The starting design was an 87-residue helical minibinder set against prefoldin subunit alpha from Methanosarcinaceae. All structures and binding effects described here were computed, not measured.

Target sequence: MAISEQEARQLVAEYQEYQRNVEALSGQLEMVRNTLTGCDSSISTITALKEAAASKTSESVIPVGSGCFVHAEIRDFSKVIVNIGSGANVEKNVDDALSFLTERKGKLEKMIQELNESLAQILQRMREIESQLN

Starting binder sequence: MSKKEKLKKLEKEVEKAKAALEKAEKRGAKVVDGNVTLSDLDDAKEFYAALLAAIAAYDEAGSDDSALGLDNLDAAEVIRDFIESKS

The two are predicted to dock like this:
């Protein structure tokens, strides 16, 4: 049974909408991955601080972005300041900060998984539409 | 309550949360990267109460996807845990 001209136009419109959804989801996925990379960097730095405290070394290099670092002497290894959103930070001891960041990492990884699943479903529907149009 | 009145209530509760952070700053709370660092238990409790009120006003206004509502829920969980850890 042949597809009517009206049916074909509707499928093309649907396909184009899915293309926009793919672009939006891909953008969200990139943002979440960048956030996860920052979270991993924080975990690595705080872990190094914990190890420095155990070794009683106070000298450190602190990343300031874009591959730049400053030399620093750290006066307080016991606590870190963590941004929690809504205009606020809290102080956490090192172990609590690592626990918080590890939990945040897990949430970001789950979000990445969910975004990938949504993307796969849309791409599958787009392939089905391509089959109907050909 | 009309939708206009509900939105005014939400704006008022958001301003109270901002005022709680400003009050904490005046009481000596450090500002790091533009955010107020809550280390005093009383400051944290005041901000938490304001966050809960703002979340309730957001839900009452019927907005499900506002960045304000979602961010406030996450921040409220963290502040609650901070308060409990200090109590």
């Amino acid at each position: 049974m042949a597809i009517s001209e009206q049916e074909a136009r509707q499928l093309v419109a649907e396909y184009q909408e899915y293309q926009r959804n793919v672009e939006a989801l891909s953008g969200q996925l990139e943002m979440v991955r960048n956030t996860l990379t920052g979270c991993d960097s924080s975990i690595s730095t705080i872990t190094a601080l914990k190890e420095a405290a155990a070794s009683k070394t106070s000298e450190s290099v602190i990343p300031v972005g874009s591959g730049c670092f400053v030399h620093a002497e750290i006066r307080d290894f016991s606590k870190v300041i963590v941004n929690i959103g809504s205009g606020a930070n809290v102080e956490k001891n090192v172990d609590d900060a690592l626990s918080f960041l590890t939990e945040r990492k897990g949430k970001l990884e789950k979000m990445i998984q969910e975004l990938n699943e949504s993307l796969a479903q849309i791409l599958q529907r787009m392939r089905e539409i391509e089959s109907q149009l050909n | 309550m009309s939708k206009k009145e509900k939105l005014k209530k939400l704006e008022k509760e958001v301003e109270k949360a901002k005022a709680a952070l400003e009050k904490a700053e005046k009481r000596g709370a450090k500002v790091v990267d533009g955010n107020v660092t809550l280390s005093d238990l009383d400051d944290a409790k005041e901000f938490y109460a304001a966050l809960l009120a703002a979340i309730a006003a957001y839900d009452e206004a019927g907005s499900d996807d506002s960045a304000l509502g979602l961010d406030n829920l996450d921040a409220a969980e963290v502040i609650r845990d901070f308060i409990e850890s200090k109590s």

A binder loop lay along a target strand, with Val36 and Leu38 making backbone-to-backbone hydrogen bonds to target Asn89. Binder Leu21, in helix 1, rested on target Gly87, and Phe47, in helix 2, on target Ala88. Helix 3 covered target Ile84, Val90 and Phe100. This design was the first baseline, the running best against which each mutant was compared.

## L51N

L51N, in helix 2, left the ranking about the same. The leucine had only grazed target Ser86, whereas asparagine hydrogen-bonded to it, and binder Phe47 also settled against that serine. The added contacts brought no evident benefit.

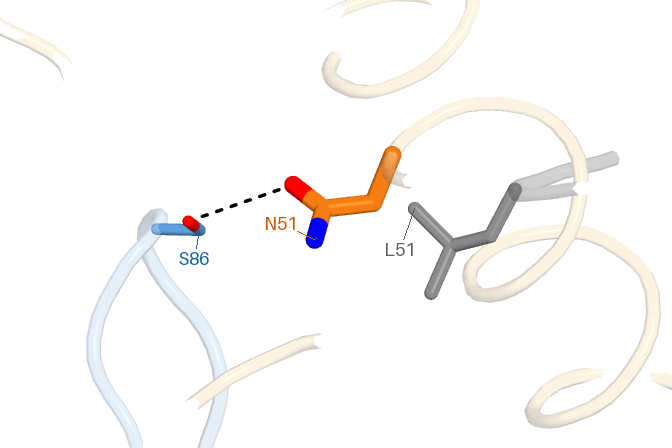
L51N beside target Ser86, with the old side chain gray, the new one orange and the target blue. Throughout, dashed lines are the polar contacts of just the one model drawn; only those that persist from model to model count as bonds in the text.

## E77Y

E77Y, in helix 3, gave neither a predicted gain nor a loss. Glutamate had brushed target Lys107, and tyrosine found no lasting partner, so little was exchanged.

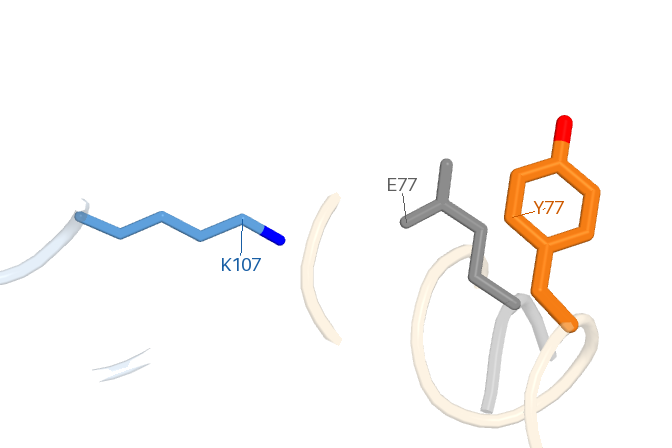
E77Y with target Lys107.

## L38G

The loop substitution L38G ranked far lower. Leucine had paired its backbone with target Asn89, but the mutant could not be placed reliably on the target. Glycine can make the same bond, so the side chain may have helped hold the loop in shape.

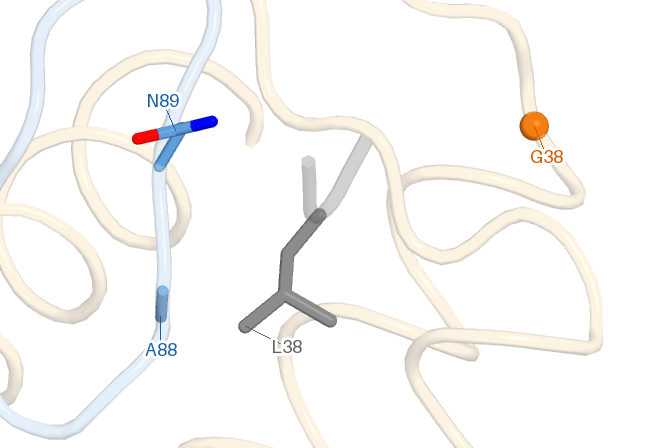
L38G overlaid on the baseline pose, with target Ala88 and Asn89.

## V78G

With V78G, in helix 3, the modelled interface improved. Valine had lain against target Ile84, Val90 and Phe100; glycine instead hydrogen-bonded through its backbone to target Lys92. Binder Asp71 and Ala75 gained bonds to the backbone of target Ser86 and Ile84, respectively. Removing bulk probably let the helix sit closer. This mutant became the baseline.

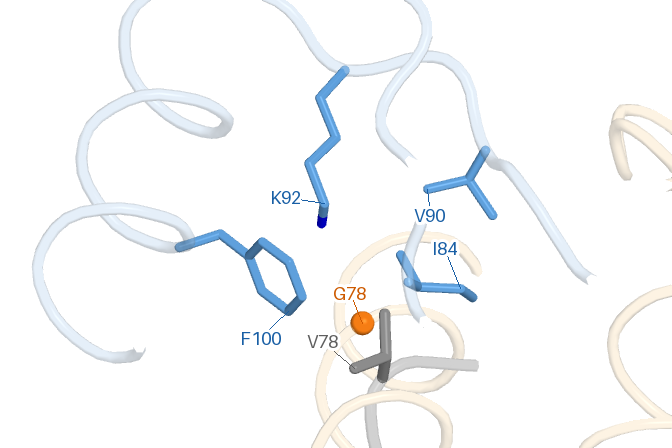
V78G with target Ile84, Val90, Lys92 and Phe100.

## F47Y and N72V

Combining F47Y in helix 2 with N72V in helix 3 caused a large predicted loss. Phenylalanine had contacted target Ala88 and asparagine had hydrogen-bonded to target Ser86, but the mutant had no dependable pose. A buried hydroxyl or valine's poor fit to helices could be responsible; neither substitution was tested alone.

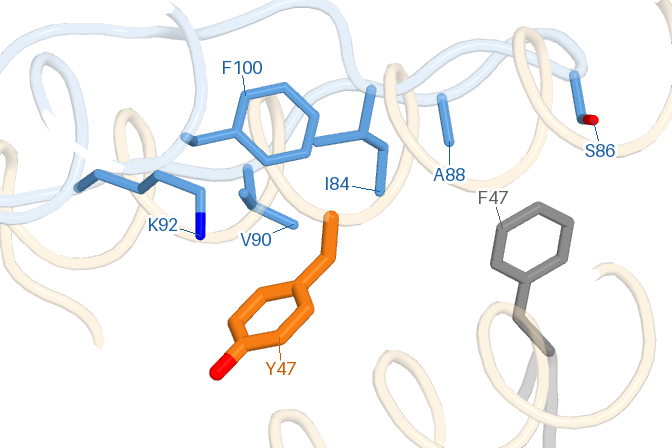
F47Y overlaid on the baseline pose, near target Ile84, Ser86, Ala88 and Val90.

## T37Q

T37Q, in the loop, ranked about level with the baseline. Glutamine lost threonine's hydrogen bond to target Asn89 but still touched that residue and reached target Ile81. Binder Asn35 replaced its backbone bond to Asn89 with a side-chain one. These exchanges may have cancelled out.

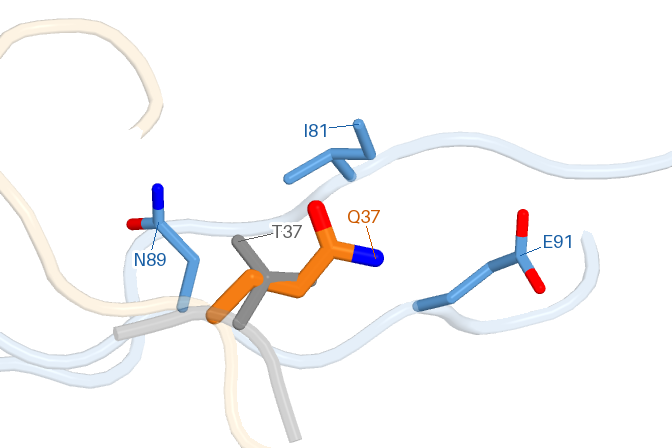
T37Q with target Ile81, Asn89 and Glu91.

## V36Y

The modelled interface deteriorated with V36Y. Both residues made the same backbone bonds from the loop to target Gly87 and Asn89, so the contacts did not explain the loss.

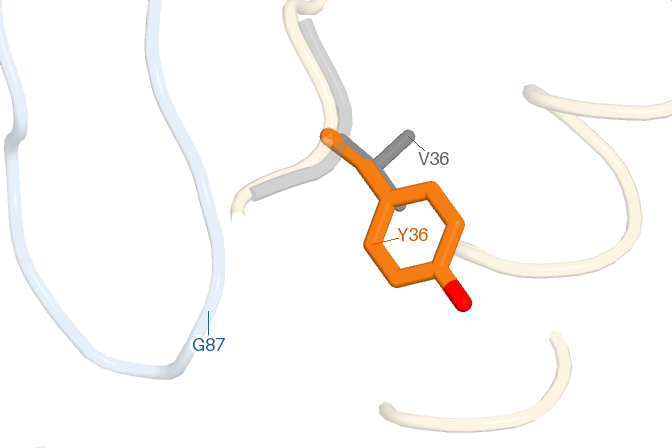
V36Y with target Gly87.

## T37Y and A75S

Together, T37Y in the loop and A75S in helix 3 ranked far lower, and no trustworthy pose emerged. Threonine had hydrogen-bonded to target Asn89, while alanine had nestled against target Ile84 and Gly85. The ring may have crowded the strand, or serine's hydroxyl may have suited that snug site poorly, but the effects could not be separated.

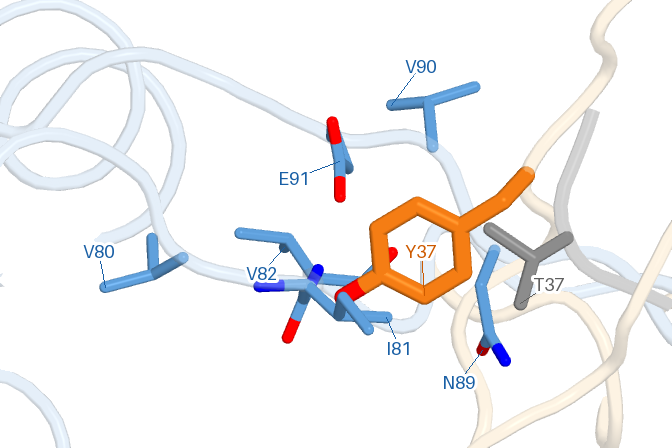
T37Y overlaid on the baseline pose, near target Ile81, Asn89, Val90 and Glu91.

## D74R

D74R, in helix 3, made little difference to the ranking. Aspartate had formed salt bridges with target Arg104 and Lys107. Arginine lay against Arg104 despite their shared positive charge, and binder Glu77 no longer sat near the like-charged target Glu103. Packing and that relief perhaps offset the lost attraction.

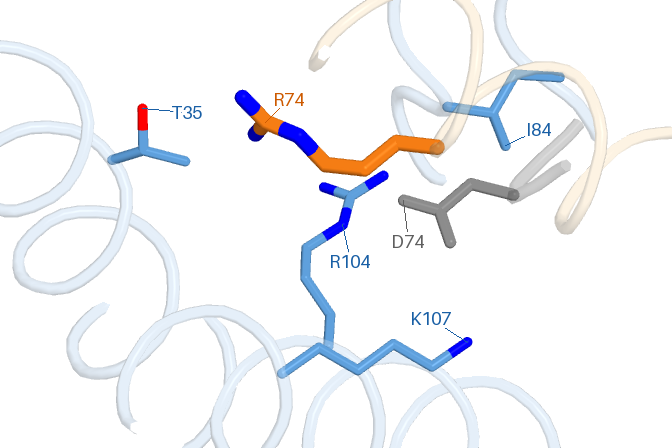
D74R with target Thr35, Ile84, Arg104 and Lys107.

## D74L

D74L produced a large predicted gain. Leucine also gave up both salt bridges, packing against target Arg104 and hydrogen-bonding to it through the backbone. Binder Leu21, Val32 and Leu70 gained contacts with target Ala88, Ile81 and Met31, respectively, and the repulsion at binder Glu77 again disappeared. An arginine has a hydrocarbon stem as well as a charged tip, and leucine plausibly exploited that stem without the charge conflict of D74R. The baseline now carried V78G and D74L.

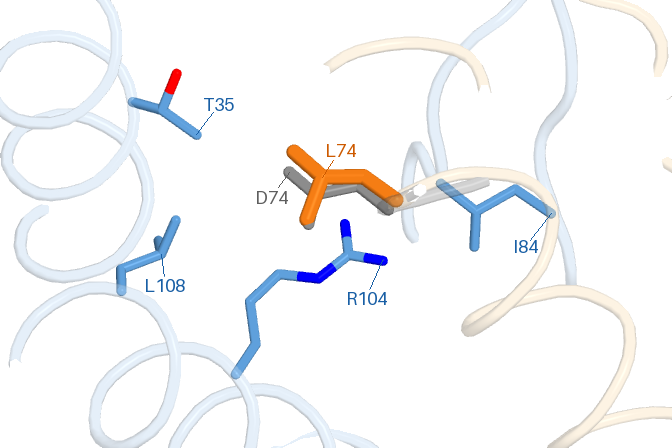
D74L with target Thr35, Ile84, Arg104 and Leu108, the previous binder overlaid on the new pose.

## L38H

L38H brought a large predicted loss. Where leucine had bonded to the backbone of target Asn89, histidine left the binder's placement uncertain. Since glycine had done likewise, the loop seemed to need leucine's shape or nonpolar character, beyond bulk alone.

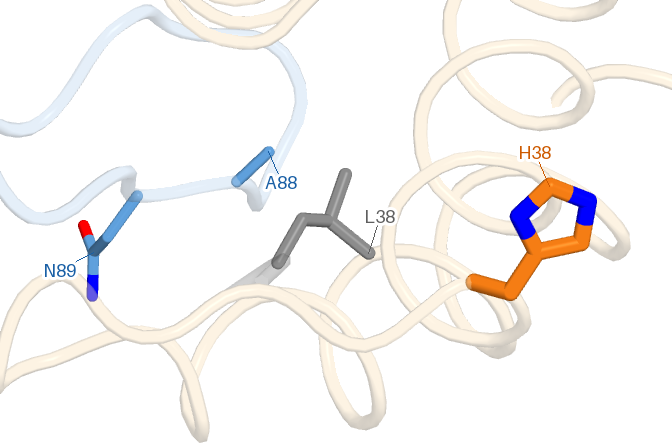
L38H overlaid on the baseline pose, with target Ala88 and Asn89.

## L21G

With L21G, in helix 1, the modelled interface deteriorated sharply. Leucine had covered target Gly87 and Ala88, while glycine kept no stable contact. Binder Val32 and Asn35 also lost packing on the target, and binder Glu77 lost a salt bridge to target Arg104. The small residues of this target turn probably need a partner long enough to reach them.

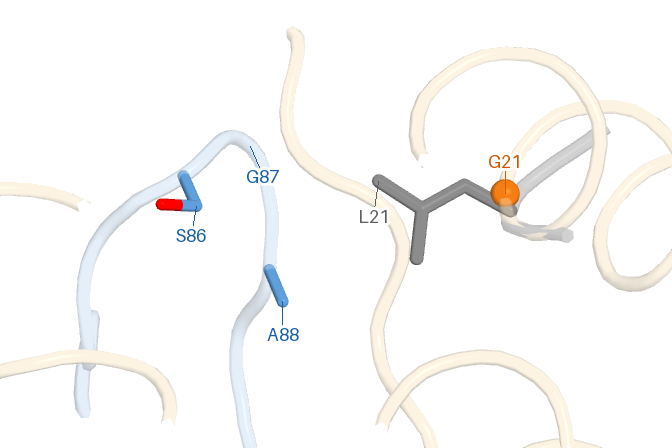
L21G with target Ser86, Gly87 and Ala88.

## T37N and L70V

The mutant pairing T37N in the loop with L70V in helix 3 ranked lower. Asparagine retained the hydrogen bond to target Asn89 but lost threonine's packing there and on target Val90. Valine still met target Met31 and Met111 but fell short of target Val32. Thinner packing at either site could account for the result.

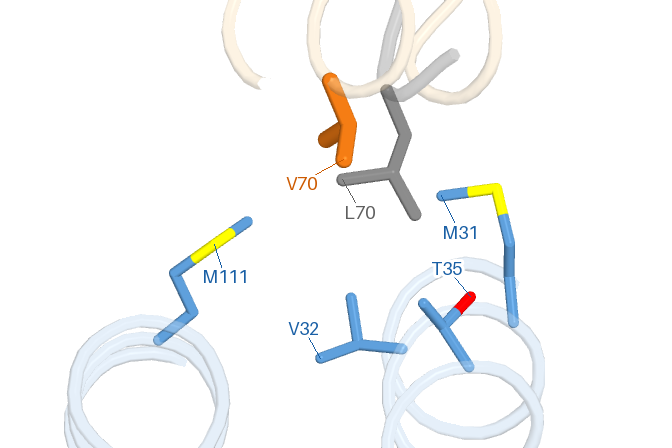
L70V with target Met31, Val32, Thr35 and Met111.

## L21V and A67V

A predicted loss followed L21V in helix 1 and A67V in helix 3. Binder Val67 made fuller contact with target Met31 than alanine had, but Val21 merely skimmed target Ser86 and Gly87, giving up leucine's hold on Gly87 and Ala88. Given L21G, shortening position 21 was the likelier cause, though this pair could not establish it.

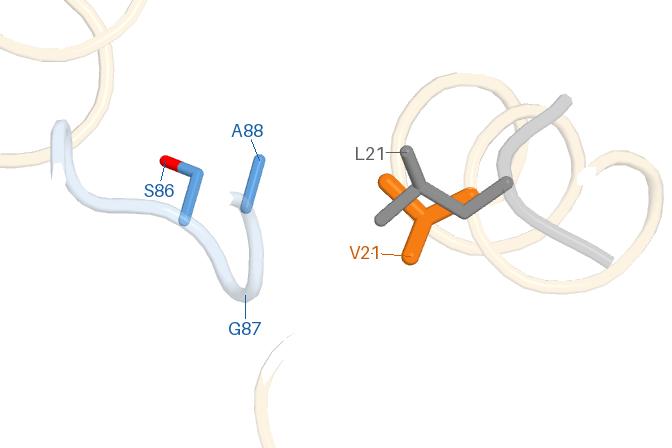
L21V with target Ser86, Gly87 and Ala88.

## S66W and N72L

S66W and N72L, both in helix 3, together ranked higher. Serine had touched only target Met31, whereas tryptophan spread across target Gln28, Met31 and Val32. Leucine lost asparagine's hydrogen bond to target Ser86 and hardly reached it. Broader coverage of the target helix may have outweighed this and a few losses elsewhere, although neither substitution could be credited alone. Both entered the baseline.

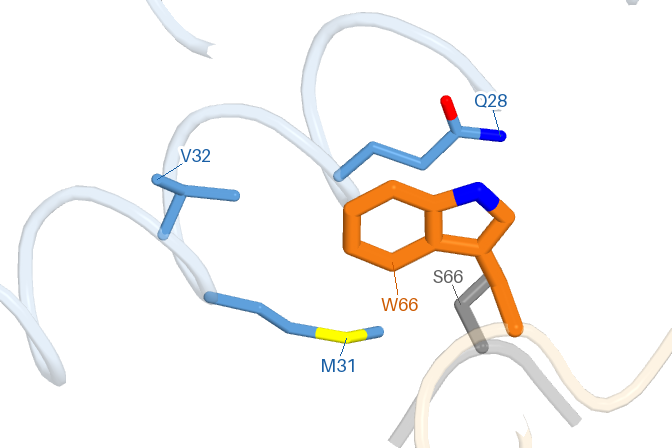
S66W with target Gln28, Met31 and Val32.

## F82H

The modelled interface held steady with F82H, in helix 3. Either ring rested on target Val90, suggesting that this site tolerated some polarity. The baseline kept phenylalanine.

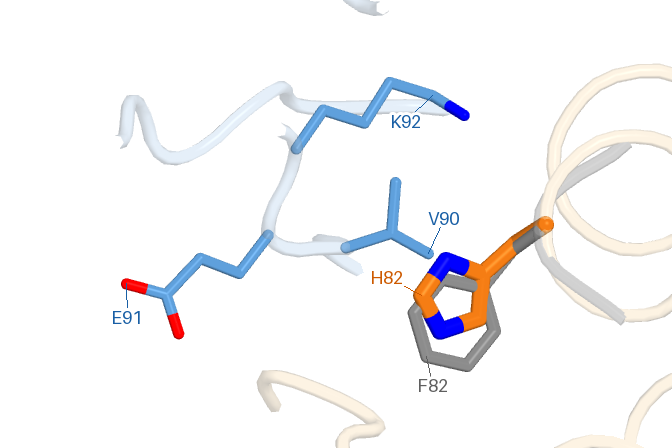
F82H with target Val90, Glu91 and Lys92.

## What the predictions favored

The best design carried S66W, N72L, D74L and V78G. It ranked far higher than the start, and its interface was predicted with confidence.

Final binder sequence: MSKKEKLKKLEKEVEKAKAALEKAEKRGAKVVDGNVTLSDLDDAKEFYAALLAAIAAYDEAGSDDWALGLDLLLAAEGIRDFIESKS

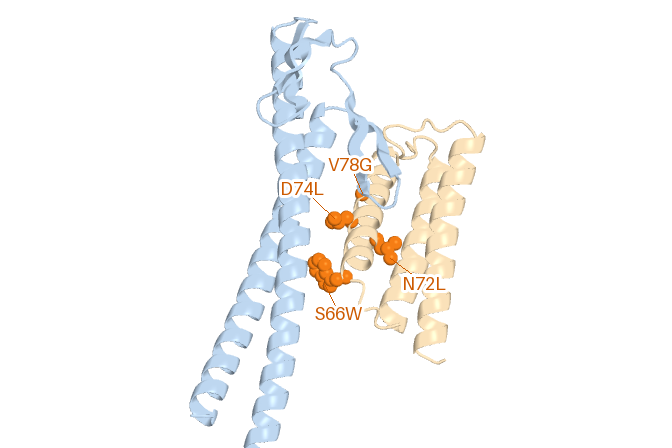
The final complex, with the target pale blue, the binder pale orange and the side chains changed from the start as orange spheres.

The predictions favored a binder loop whose backbone paired with target Gly87 and Asn89, keeping Val36 and Leu38, with threonine or glutamine between them. Beside it, the binder's large nonpolar Leu21 and Phe47 covered the target turn around Ala88.

Along binder helix 3, they favored glycine at 78, with Ala75 close to target Ile84, and leucine over either charged residue tried at 74, facing target Arg104. Binder Trp66 and Leu70 supplied broad nonpolar contact with the target helices, though support for those two, Ala75 and Phe47 came only from paired substitutions.

The changes to avoid were shortening binder Leu21, replacing Leu38 with glycine or histidine, and putting tyrosine at 36, along with the pairs F47Y with N72V, T37Y with A75S, and T37N with L70V. Overall, close backbone approach and well-fitted nonpolar side chains appeared to matter more for predicted binding than individual side-chain hydrogen bonds or salt bridges.